# Nanobody variants against a glycosyltransferase 2-like protein

The target is Glycosyltransferase 2-like domain-containing protein.

Target sequence: MKLSVIIPAHNEEDCISPTLESLVDKLELNNIDYEILVIADHCTDATESILEKFAVKNSRIKWAGNEKEAGFGMAVRAGLDLYTGDAAAIFMADSSDSPSDIVSYFRFIENGAECVFGSRFIKGSEVIDYPVHKLFLNRLVNFGIKLIFRHGYNDTTNAFKCYRREVIDGCRPFLSKHFNLTVEIPLKAFLRGYTFKIIPISWHNRKAGISKLKIKEMGSRYLFIIFYCVLEKLLSRGDYLRGR

Starting nanobody, numbered sequentially rather than by an antibody scheme: EVQLVESGGGLVQAGGSLRLFCAASGFTFSYYAMAWLRQAPGKRREWVADIWSAGYARYADSVKDRFTISRDNAKNTVSLQMNSLKPEDTAIYFCARAATPFHSPDTTDESDYKYWGQGTQVTVSS

Co-folded model of the target and the binder:
Amino acid sequence: MKLSVIIPAHNEEDCISPTLESLVDKLELNNIDYEILVIADHCTDATESILEKFAVKNSRIKWAGNEKEAGFGMAVRAGLDLYTGDAAAIFMADSSDSPSDIVSYFRFIENGAECVFGSRFIKGSEVIDYPVHKLFLNRLVNFGIKLIFRHGYNDTTNAFKCYRREVIDGCRPFLSKHFNLTVEIPLKAFLRGYTFKIIPISWHNRKAGISKLKIKEMGSRYLFIIFYCVLEKLLSRGDYLRGR
Amino acid sequence: EVQLVESGGGLVQAGGSLRLFCAASGFTFSYYAMAWLRQAPGKRREWVADIWSAGYARYADSVKDRFTISRDNAKNTVSLQMNSLKPEDTAIYFCARAATPFHSPDTTDESDYKYWGQGTQVTVSS
């Protein structure tokens, strides 16, 4: 079984090297059959030159530019169109996610899980240096999502998740162009009848972990995709369920 | 529509030099690796050199240190400077674009390239 690690990157010249090094070290140590796909999203710094040096040295590291419009969701979607593994994980370029947790994700996939969703907010989780005001807003949004969909998951906005290929294919086409894709995929997977495992994960705020959340813009985009998923749940009459 | 147009071929004496050019259009040039392949009479098309989006260049052993590939992402052009030419370099030279936007060291075979031009003849006389 092959794991594809999809890394969207926009102007990450300061963090992409240590992120790739630690990820490769952990994947190699655990004998995982992997590929790392970095999607360079309209970069204007040295990110692409750095990626070329990595790809020369390790054929399991590949990179491509995002040919479509800029956006976190567009970069992830480009990677989801190009990956070759049996499972795909989304991993942030700024090393805020732990490489050890991606190994845990893949072990659950190997043992039959269709999706593995990390939670920063359950027993066994570790969260370091999360700004208090962002934490409160994040917890409130996730509580609202959990209440609306009753899927039992309190970290739906977390980007760091892993899916079997069949789940990704069953959730197409994707609508989100920005960080709201992180909410779209897990909600679609749930609504369409795919199963998921929730595990505790570690998250550390990094200096290069820039603010991706522009509150007004992301709020409306989250509301749009949440509303879309509510309409699918109520009005689709099961048209998008797996196997249909 | 992807278009690749080669130019600069011709007849040259052994030990001479030529510079090939390739003009590209119909795709986002800066996102793809570009290559030169050649087909000698009676032989299969072989990979000669490629150049990745940020400038990393690779060469077949038979042309290393004699040929230099370069690209201009602003003008959408690839060139191949061929020095110290040998009769064995006689072939039709094709400019090619990688089949996928991925950059990987495993792309040294004809099947790794999806689009190429009509080719330009290089003939090296003894």
């Amino acid at each position: 079984m092959k794991l594809s690690v999809i890394i969207p990157a926009h102007n990450e010249e300061d963090c992409i090297s240590p992120t790739l090094e630690s990820l490769v070290d952990k994947l190699e140590l655990n004998n995982i059959d992997y590929e790392i796909l970095v999607i360079a999203d309209h970069c204007t710094d040295a990110t692409e030159s750095i990626l070329e040096k990595f790809a020369v040295k390790n054929s399991r590291i590949k990179w491509a530019g995002n040919e479509k419009e800029a956006g976190f969701g567009m970069a992830v979607r480009a990677g989801l169109d190009l990956y070759t593994g049996d499972a795909a994980a989304i991993f942030m370029a700024d090393s805020s996610d732990s490489p050890s947790d991606i190994v845990s994700y893949f072990r659950f996939i190997e043992n039959g899980a269709e999706c593995v969703f990390g939670s920063r907010f359950i027993k066994g989780s570790e969260v370091i240096d999360y700004p208090v005001h962002k934490l409160f807003l994040n917890r409130l949004v996730n509580f609202g999502i959990k209440l609306i969909f009753r899927h039992g998951y309190n970290d739906t906005t977390n980007a760091f998740k892993c899916y079997r290929r069949e789940v990704i294919d069953g959730c197409r086409p994707f609508l989100s162009k920005h960080f709201n894709l992180t909410v779209e995929i897990p909600l679609k997977a749930f609504l369409r009848g795919y199963t998921f495992k929730i595990i505790p994960i570690s998250w550390h705020n990094r200096k290069a972990g820039i603010s991706k959340l522009k509150i007004k813009e992301m709020g409306s985009r989250y509301l749009f995709i949440i509303f879309y998923c509510v309409l699918e749940k109520l009005l689709s009459r099961g048209d998008y369920l797996r196997g249909r | 529509e992807v278009q690749l147009v080669e130019s600069g071929g011709g007849l040259v004496q052994a030990g001479g030099s030529l510079r090939l050019f390739c003009a590209a259009s119909g795709f986002t040039f800066s996102y793809y690796a570009m290559a030169w392949l050649r087909q000698a009479p009676g032989k299969r098309r072989e990979w000669v050199a490629d150049i990745w989006s940020a400038g990393y260049a690779r060469y077949a052993d038979s042309v290393k240190d004699r040929f230099t590939i370069s690209r201009d992402n602003a003008k959408n052009t690839v060139s191949l400077q061929m020095n110290s030419l040998k009769p064995e370099d006689t072939a039709i030279y094709f400019c090619a674009r990688a089949a996928t936007p991925f950059h990987s060291p495993d792309t040294t075979d004809e099947s790794d390239y999806k689009y190429w031009g009509q080719g330009t003849q290089v003939t090296v006389s003894s």

All structures and binding effects here come from computation, not from measurement.

## CDR3 and CDR1 contacts

Problem: In the binder's CDR3, Pro105 rests against Ser59 in a target loop. What does p.Pro105Ser do?

Solution: Predicted binding is greatly improved over the start, and this mutant becomes the best design so far. Ser105 hydrogen-bonds to the backbone of target Ala55 and touches Val56, while binder Ser104 gains contact with target Lys62. Serine can donate hydrogen bonds and frees the backbone from proline's ring, and either feature may help the loop settle.

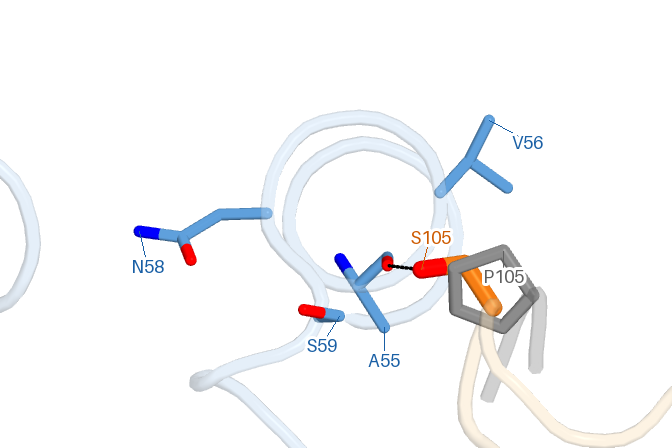
The swap p.Pro105Ser, with the old side chain gray, the new one orange, and target Ala55, Val56, Asn58 and Ser59 blue. Only one of the repeated predictions is pictured each time, with dashes for its possible hydrogen bonds; a bond that most other predictions lack is treated as absent in the text.

Problem: Ser30 in CDR1 has no steady contact with the target. How does p.Ser30Arg compare with the best design so far?

Solution: The swap is expected to help and is carried forward. Arg30 forms a salt bridge with Glu48 on a target helix. Its long, positive side chain probably reaches a charge that serine cannot.

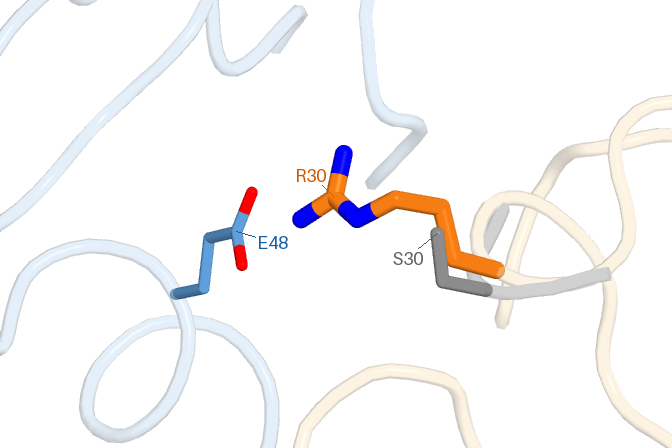
The swap p.Ser30Arg with target Glu48.

Problem: Tyr32 in CDR1 lies against target loop residue Glu67 and hydrogen-bonds to it. What follows from p.Tyr32Gly?

Solution: The swap is computed to be strongly unfavorable, so tyrosine stays. Gly32 makes no lasting contact, and binder Tyr31 loses its hydrogen bond to the backbone of target Asn66. Tyr32 likely both holds Glu67 and steadies its own loop.

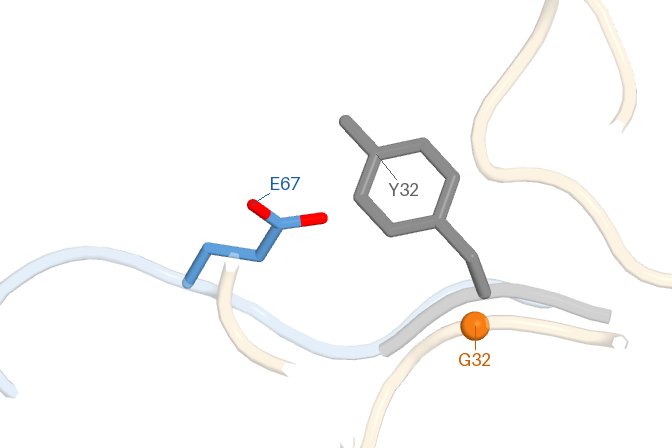
The swap p.Tyr32Gly with target Glu67.

## The target's helices and strands

Problem: Trp52 in CDR2 covers Glu52, Ala55 and Val56 on a target helix. How does p.Trp52Asn fare?

Solution: Predicted binding is sharply reduced, and tryptophan is retained. The mutant cannot be placed reliably on the target, so its contacts are unknown. A small polar amide is plausibly a poor substitute for a broad ring over this partly nonpolar patch.

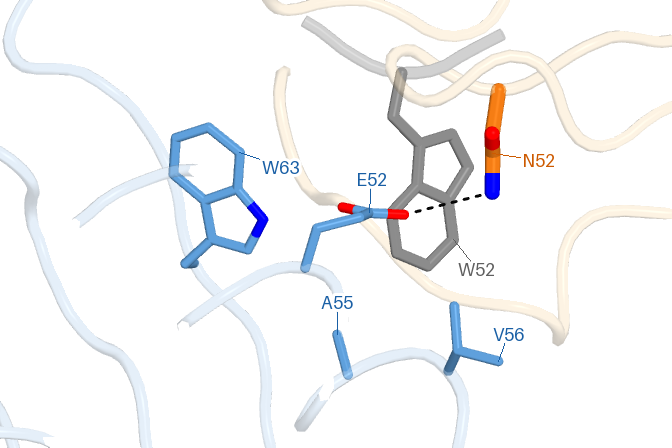
The swap p.Trp52Asn with target Glu52, Ala55, Val56 and Trp63.

Problem: Phe102 in CDR3 touches target Leu37, Ile39, Lys62, Trp63, Ala64 and Leu82, a surface built largely from strands. What is the effect of p.Phe102Ile?

Solution: The swap is computed to be favorable and joins the best design so far. Ile102 touches only Lys62 and Leu82, so the contacts alone do not explain the gain. A compact hydrophobic side chain may sit here more comfortably than a ring.

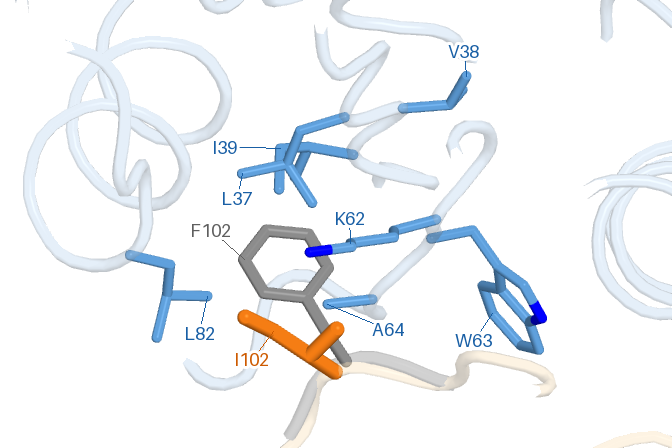
The swap p.Phe102Ile with target Leu37, Val38, Ile39, Lys62, Trp63, Ala64 and Leu82.

## CDR2 beside target Glu52

Problem: Binder Gly55 only grazes target Glu52. What happens with p.Gly55Phe?

Solution: This is expected to hurt greatly, and glycine stays. The Phe55 backbone hydrogen-bonds to Glu52, but binder Ser53 loses its own bond to that residue. Binder Ala54 also parts from target Glu48, and Tyr31 loses its bond to target Asn66. These scattered losses suggest that a bulky residue reshapes the loop and shifts the binder.

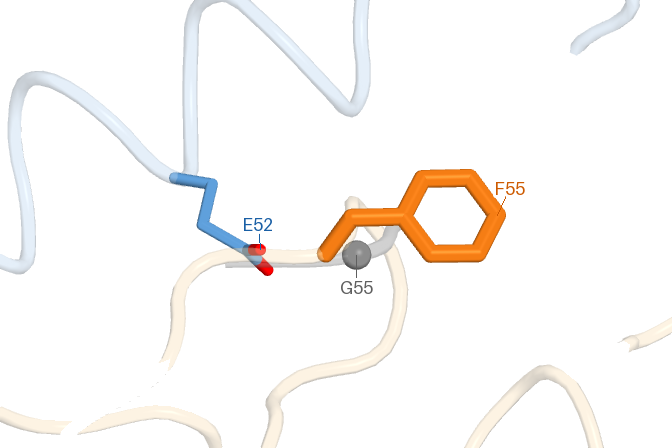
The swap p.Gly55Phe with target Glu52.

Problem: Binder Ala54 touches target Glu48 and Glu52, bonding to the latter through its own backbone. What does p.Ala54His do?

Solution: Predicted binding is essentially unchanged, so alanine remains. His54 keeps those contacts, hydrogen-bonds to Glu48 and reaches target Ser49 and Trp63. Binder Asp106 gains a salt bridge with target Lys62, while Tyr31 loses its bond to target Asn66. The gains and the loss may offset each other.

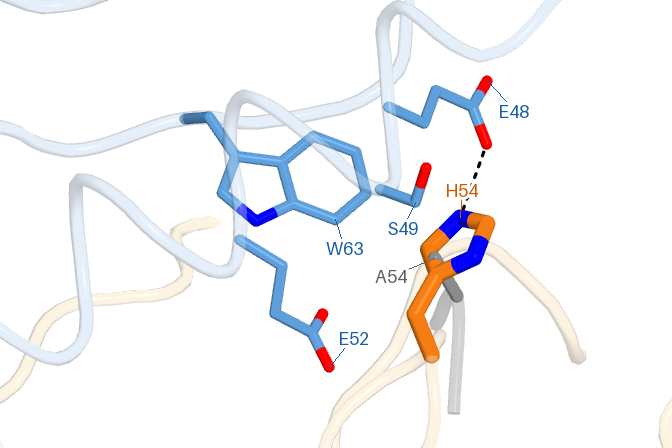
The swap p.Ala54His with target Glu48, Ser49, Glu52 and Trp63.

Problem: Binder Tyr56 leans on target Glu52 and Val56, and its backbone hydrogen-bonds to Glu52. How does p.Tyr56Thr compare?

Solution: Predicted binding is improved, and the swap is kept. Thr56 preserves these contacts and adds a side-chain hydrogen bond to Glu52, while binder Arg58 now meets Val56. The short side chain probably places its hydroxyl where the carboxylate can accept a bond.

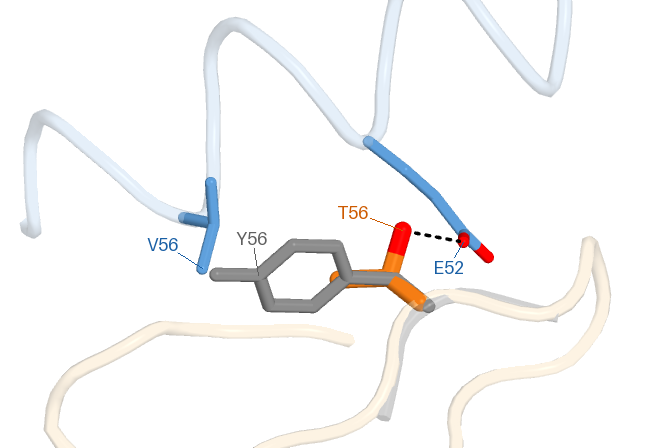
The swap p.Tyr56Thr with target Glu52 and Val56.

## Along target Lys62 to Glu67

Problem: Tyr31 in CDR1 lies along target Gly65, Asn66 and Glu67 and hydrogen-bonds to the Asn66 backbone. What comes of p.Tyr31Met?

Solution: The swap is computed to be about neutral and is not adopted. Met31 covers the same residues without the hydrogen bond, suggesting that covering this stretch matters more than the bond itself.

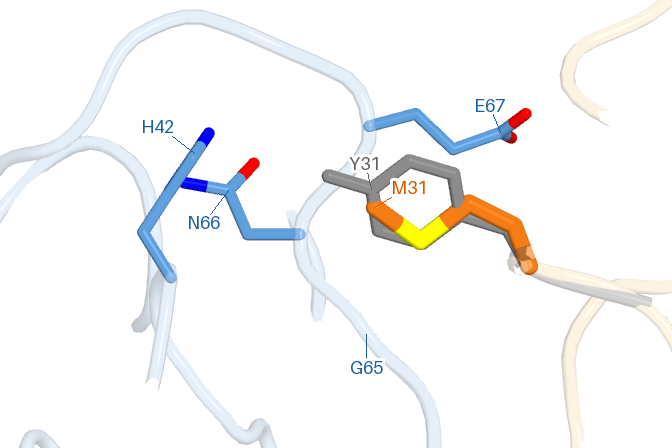
The swap p.Tyr31Met with target His42, Gly65, Asn66 and Glu67.

Problem: Ile102 in CDR3 sits against target Lys62 and Leu82. What does p.Ile102Tyr do?

Solution: Predicted binding is reduced, so isoleucine stays. Tyr102 keeps Lys62 but loses Leu82. Together with the phenylalanine comparison, this suggests that the site suits a branched aliphatic side chain better than an aromatic one.

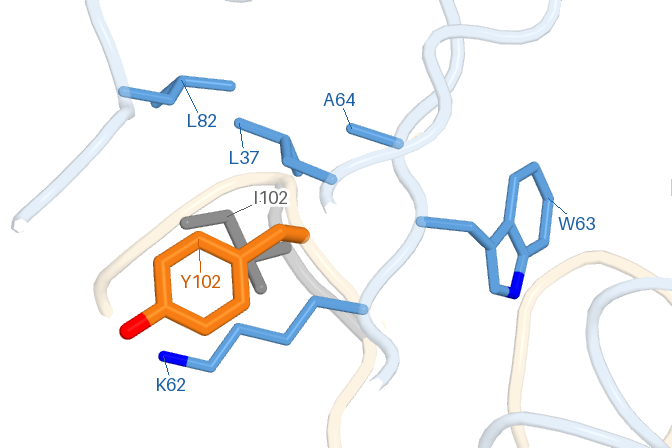
The swap p.Ile102Tyr with target Leu37, Lys62, Trp63, Ala64 and Leu82.

Problem: Ser53 in CDR2 touches target Trp63, and its backbone hydrogen-bonds to target Glu52. How does p.Ser53Ala fare?

Solution: Little change in binding is expected, and serine is retained. Ala53 makes the same contacts. The hydroxyl appears dispensable, probably because the bond comes from the main chain.

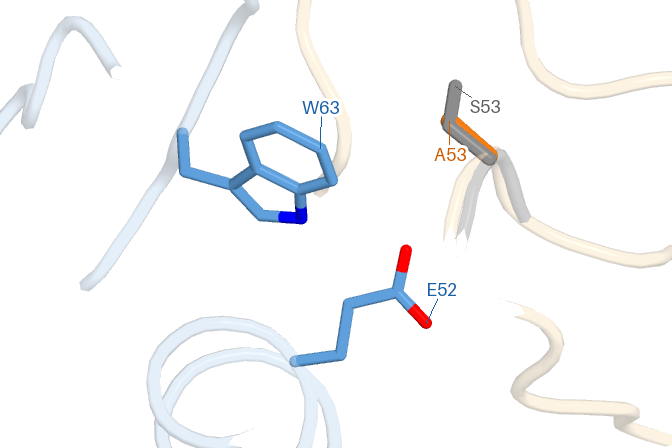
The swap p.Ser53Ala with target Glu52 and Trp63.

## Around target Leu82 and Glu52

Problem: Thr100 in CDR3 just brushes Leu82 on a target helix. What is the effect of p.Thr100Gly?

Solution: Predicted binding is about the same, and threonine stays. Gly100 has no persistent target contact, and binder Asp106 loses touch with target Ser59. Neither lost contact seems to contribute much.

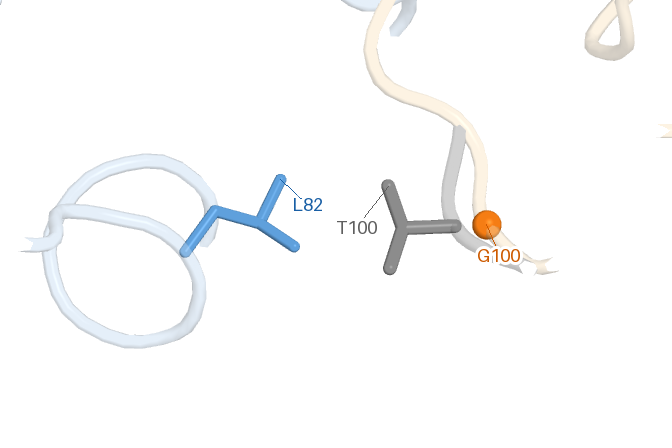
The swap p.Thr100Gly with target Leu82.

Problem: Gly55 in CDR2 makes only marginal contact with target Glu52. What happens with p.Gly55Arg?

Solution: The swap is computed to be highly unfavorable and is dropped. Arg55 finds no steady partner despite the acidic helix. Binder Trp52 loses target Ala55 and Val56, and Tyr31 loses its bond to target Asn66. New hydrogen bonds join binder Thr28 to target Glu67 and binder His103 to target Glu52. As with phenylalanine, the binder seems to shift, perhaps because the loop needs glycine's small size or backbone freedom.

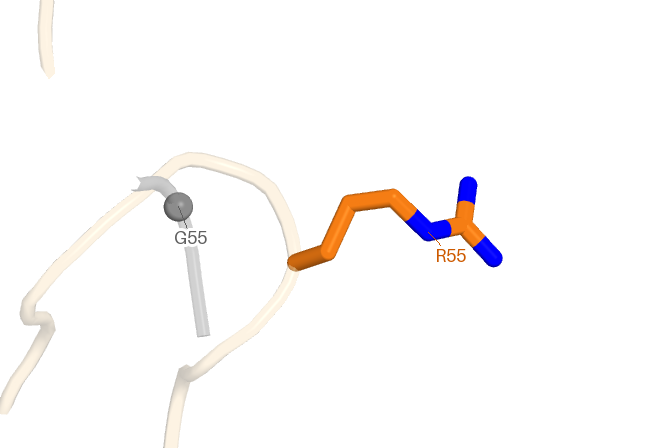
The swap p.Gly55Arg, with the old binder laid onto the new pose and no target residue near enough to draw.

Problem: Ala54 in CDR2 contacts target Glu48 and Glu52, with a backbone hydrogen bond to Glu52. How does p.Ala54Arg compare?

Solution: The swap is expected neither to help nor to hurt, so alanine remains. Arg54 keeps those contacts, touches target Ser49 and forms a salt bridge with Glu48. The bridge may add little because binder Arg30 is already available to that charge, or because shedding water offsets the gain.

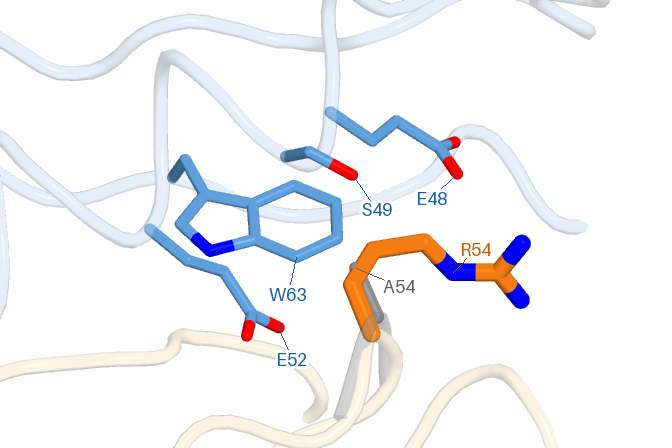
The swap p.Ala54Arg with target Glu48, Ser49, Glu52 and Trp63.

Problem: Pro101 in CDR3 nestles against target Ala64 and Leu82. What does p.Pro101Leu do?

Solution: Predicted binding is effectively unchanged, and proline stays. Leu101 touches target Glu67 instead, apparently trading one contact patch for another of similar worth.

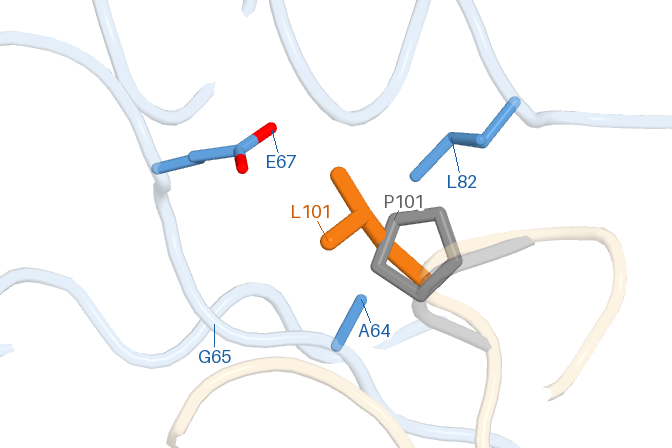
The swap p.Pro101Leu with target Ala64, Gly65, Glu67 and Leu82.

## The whole interface

The best design overall carries p.Ser30Arg, p.Tyr56Thr, p.Phe102Ile and p.Pro105Ser. Its predicted binding is greatly improved over the start, and its interface is modelled with confidence.

Final sequence: EVQLVESGGGLVQAGGSLRLFCAASGFTFRYYAMAWLRQAPGKRREWVADIWSAGTARYADSVKDRFTISRDNAKNTVSLQMNSLKPEDTAIYFCARAATPIHSSDTTDESDYKYWGQGTQVTVSS

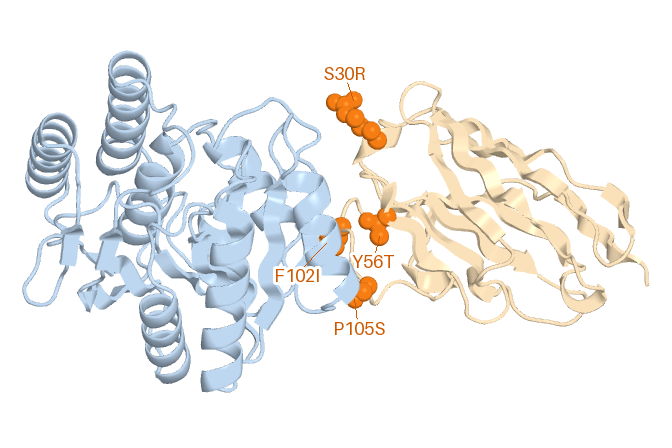
The final complex, with the target pale blue, the binder pale orange and the side chains that differ from the start as orange spheres.

Against the target helix bearing Glu52, the predictions favor a broad ring at binder Trp52, a short hydroxyl side chain at Thr56, and backbone hydrogen bonds from positions 53, 54 and 56. In CDR1 they favor Tyr32 against target Glu67 and a long, positive residue at 30, although the Arg30 salt bridge is not among the final model's steady contacts.

In CDR3 they favor a compact aliphatic residue at 102 and a small polar one at 105, where serine bonds to the backbones of target Ala55 and Ser59 in the final model. Binder His103 pairs backbone to backbone with target Trp63, though no mutant tests its importance.

Binder positions 31, 53, 54, 100 and 101 tolerate the swaps tried, with no predicted gain even where contacts are added. The predictions argue against bulky replacements for Gly55, aromatic rings at 102, proline at 105, and small residues in place of Tyr32 or Trp52.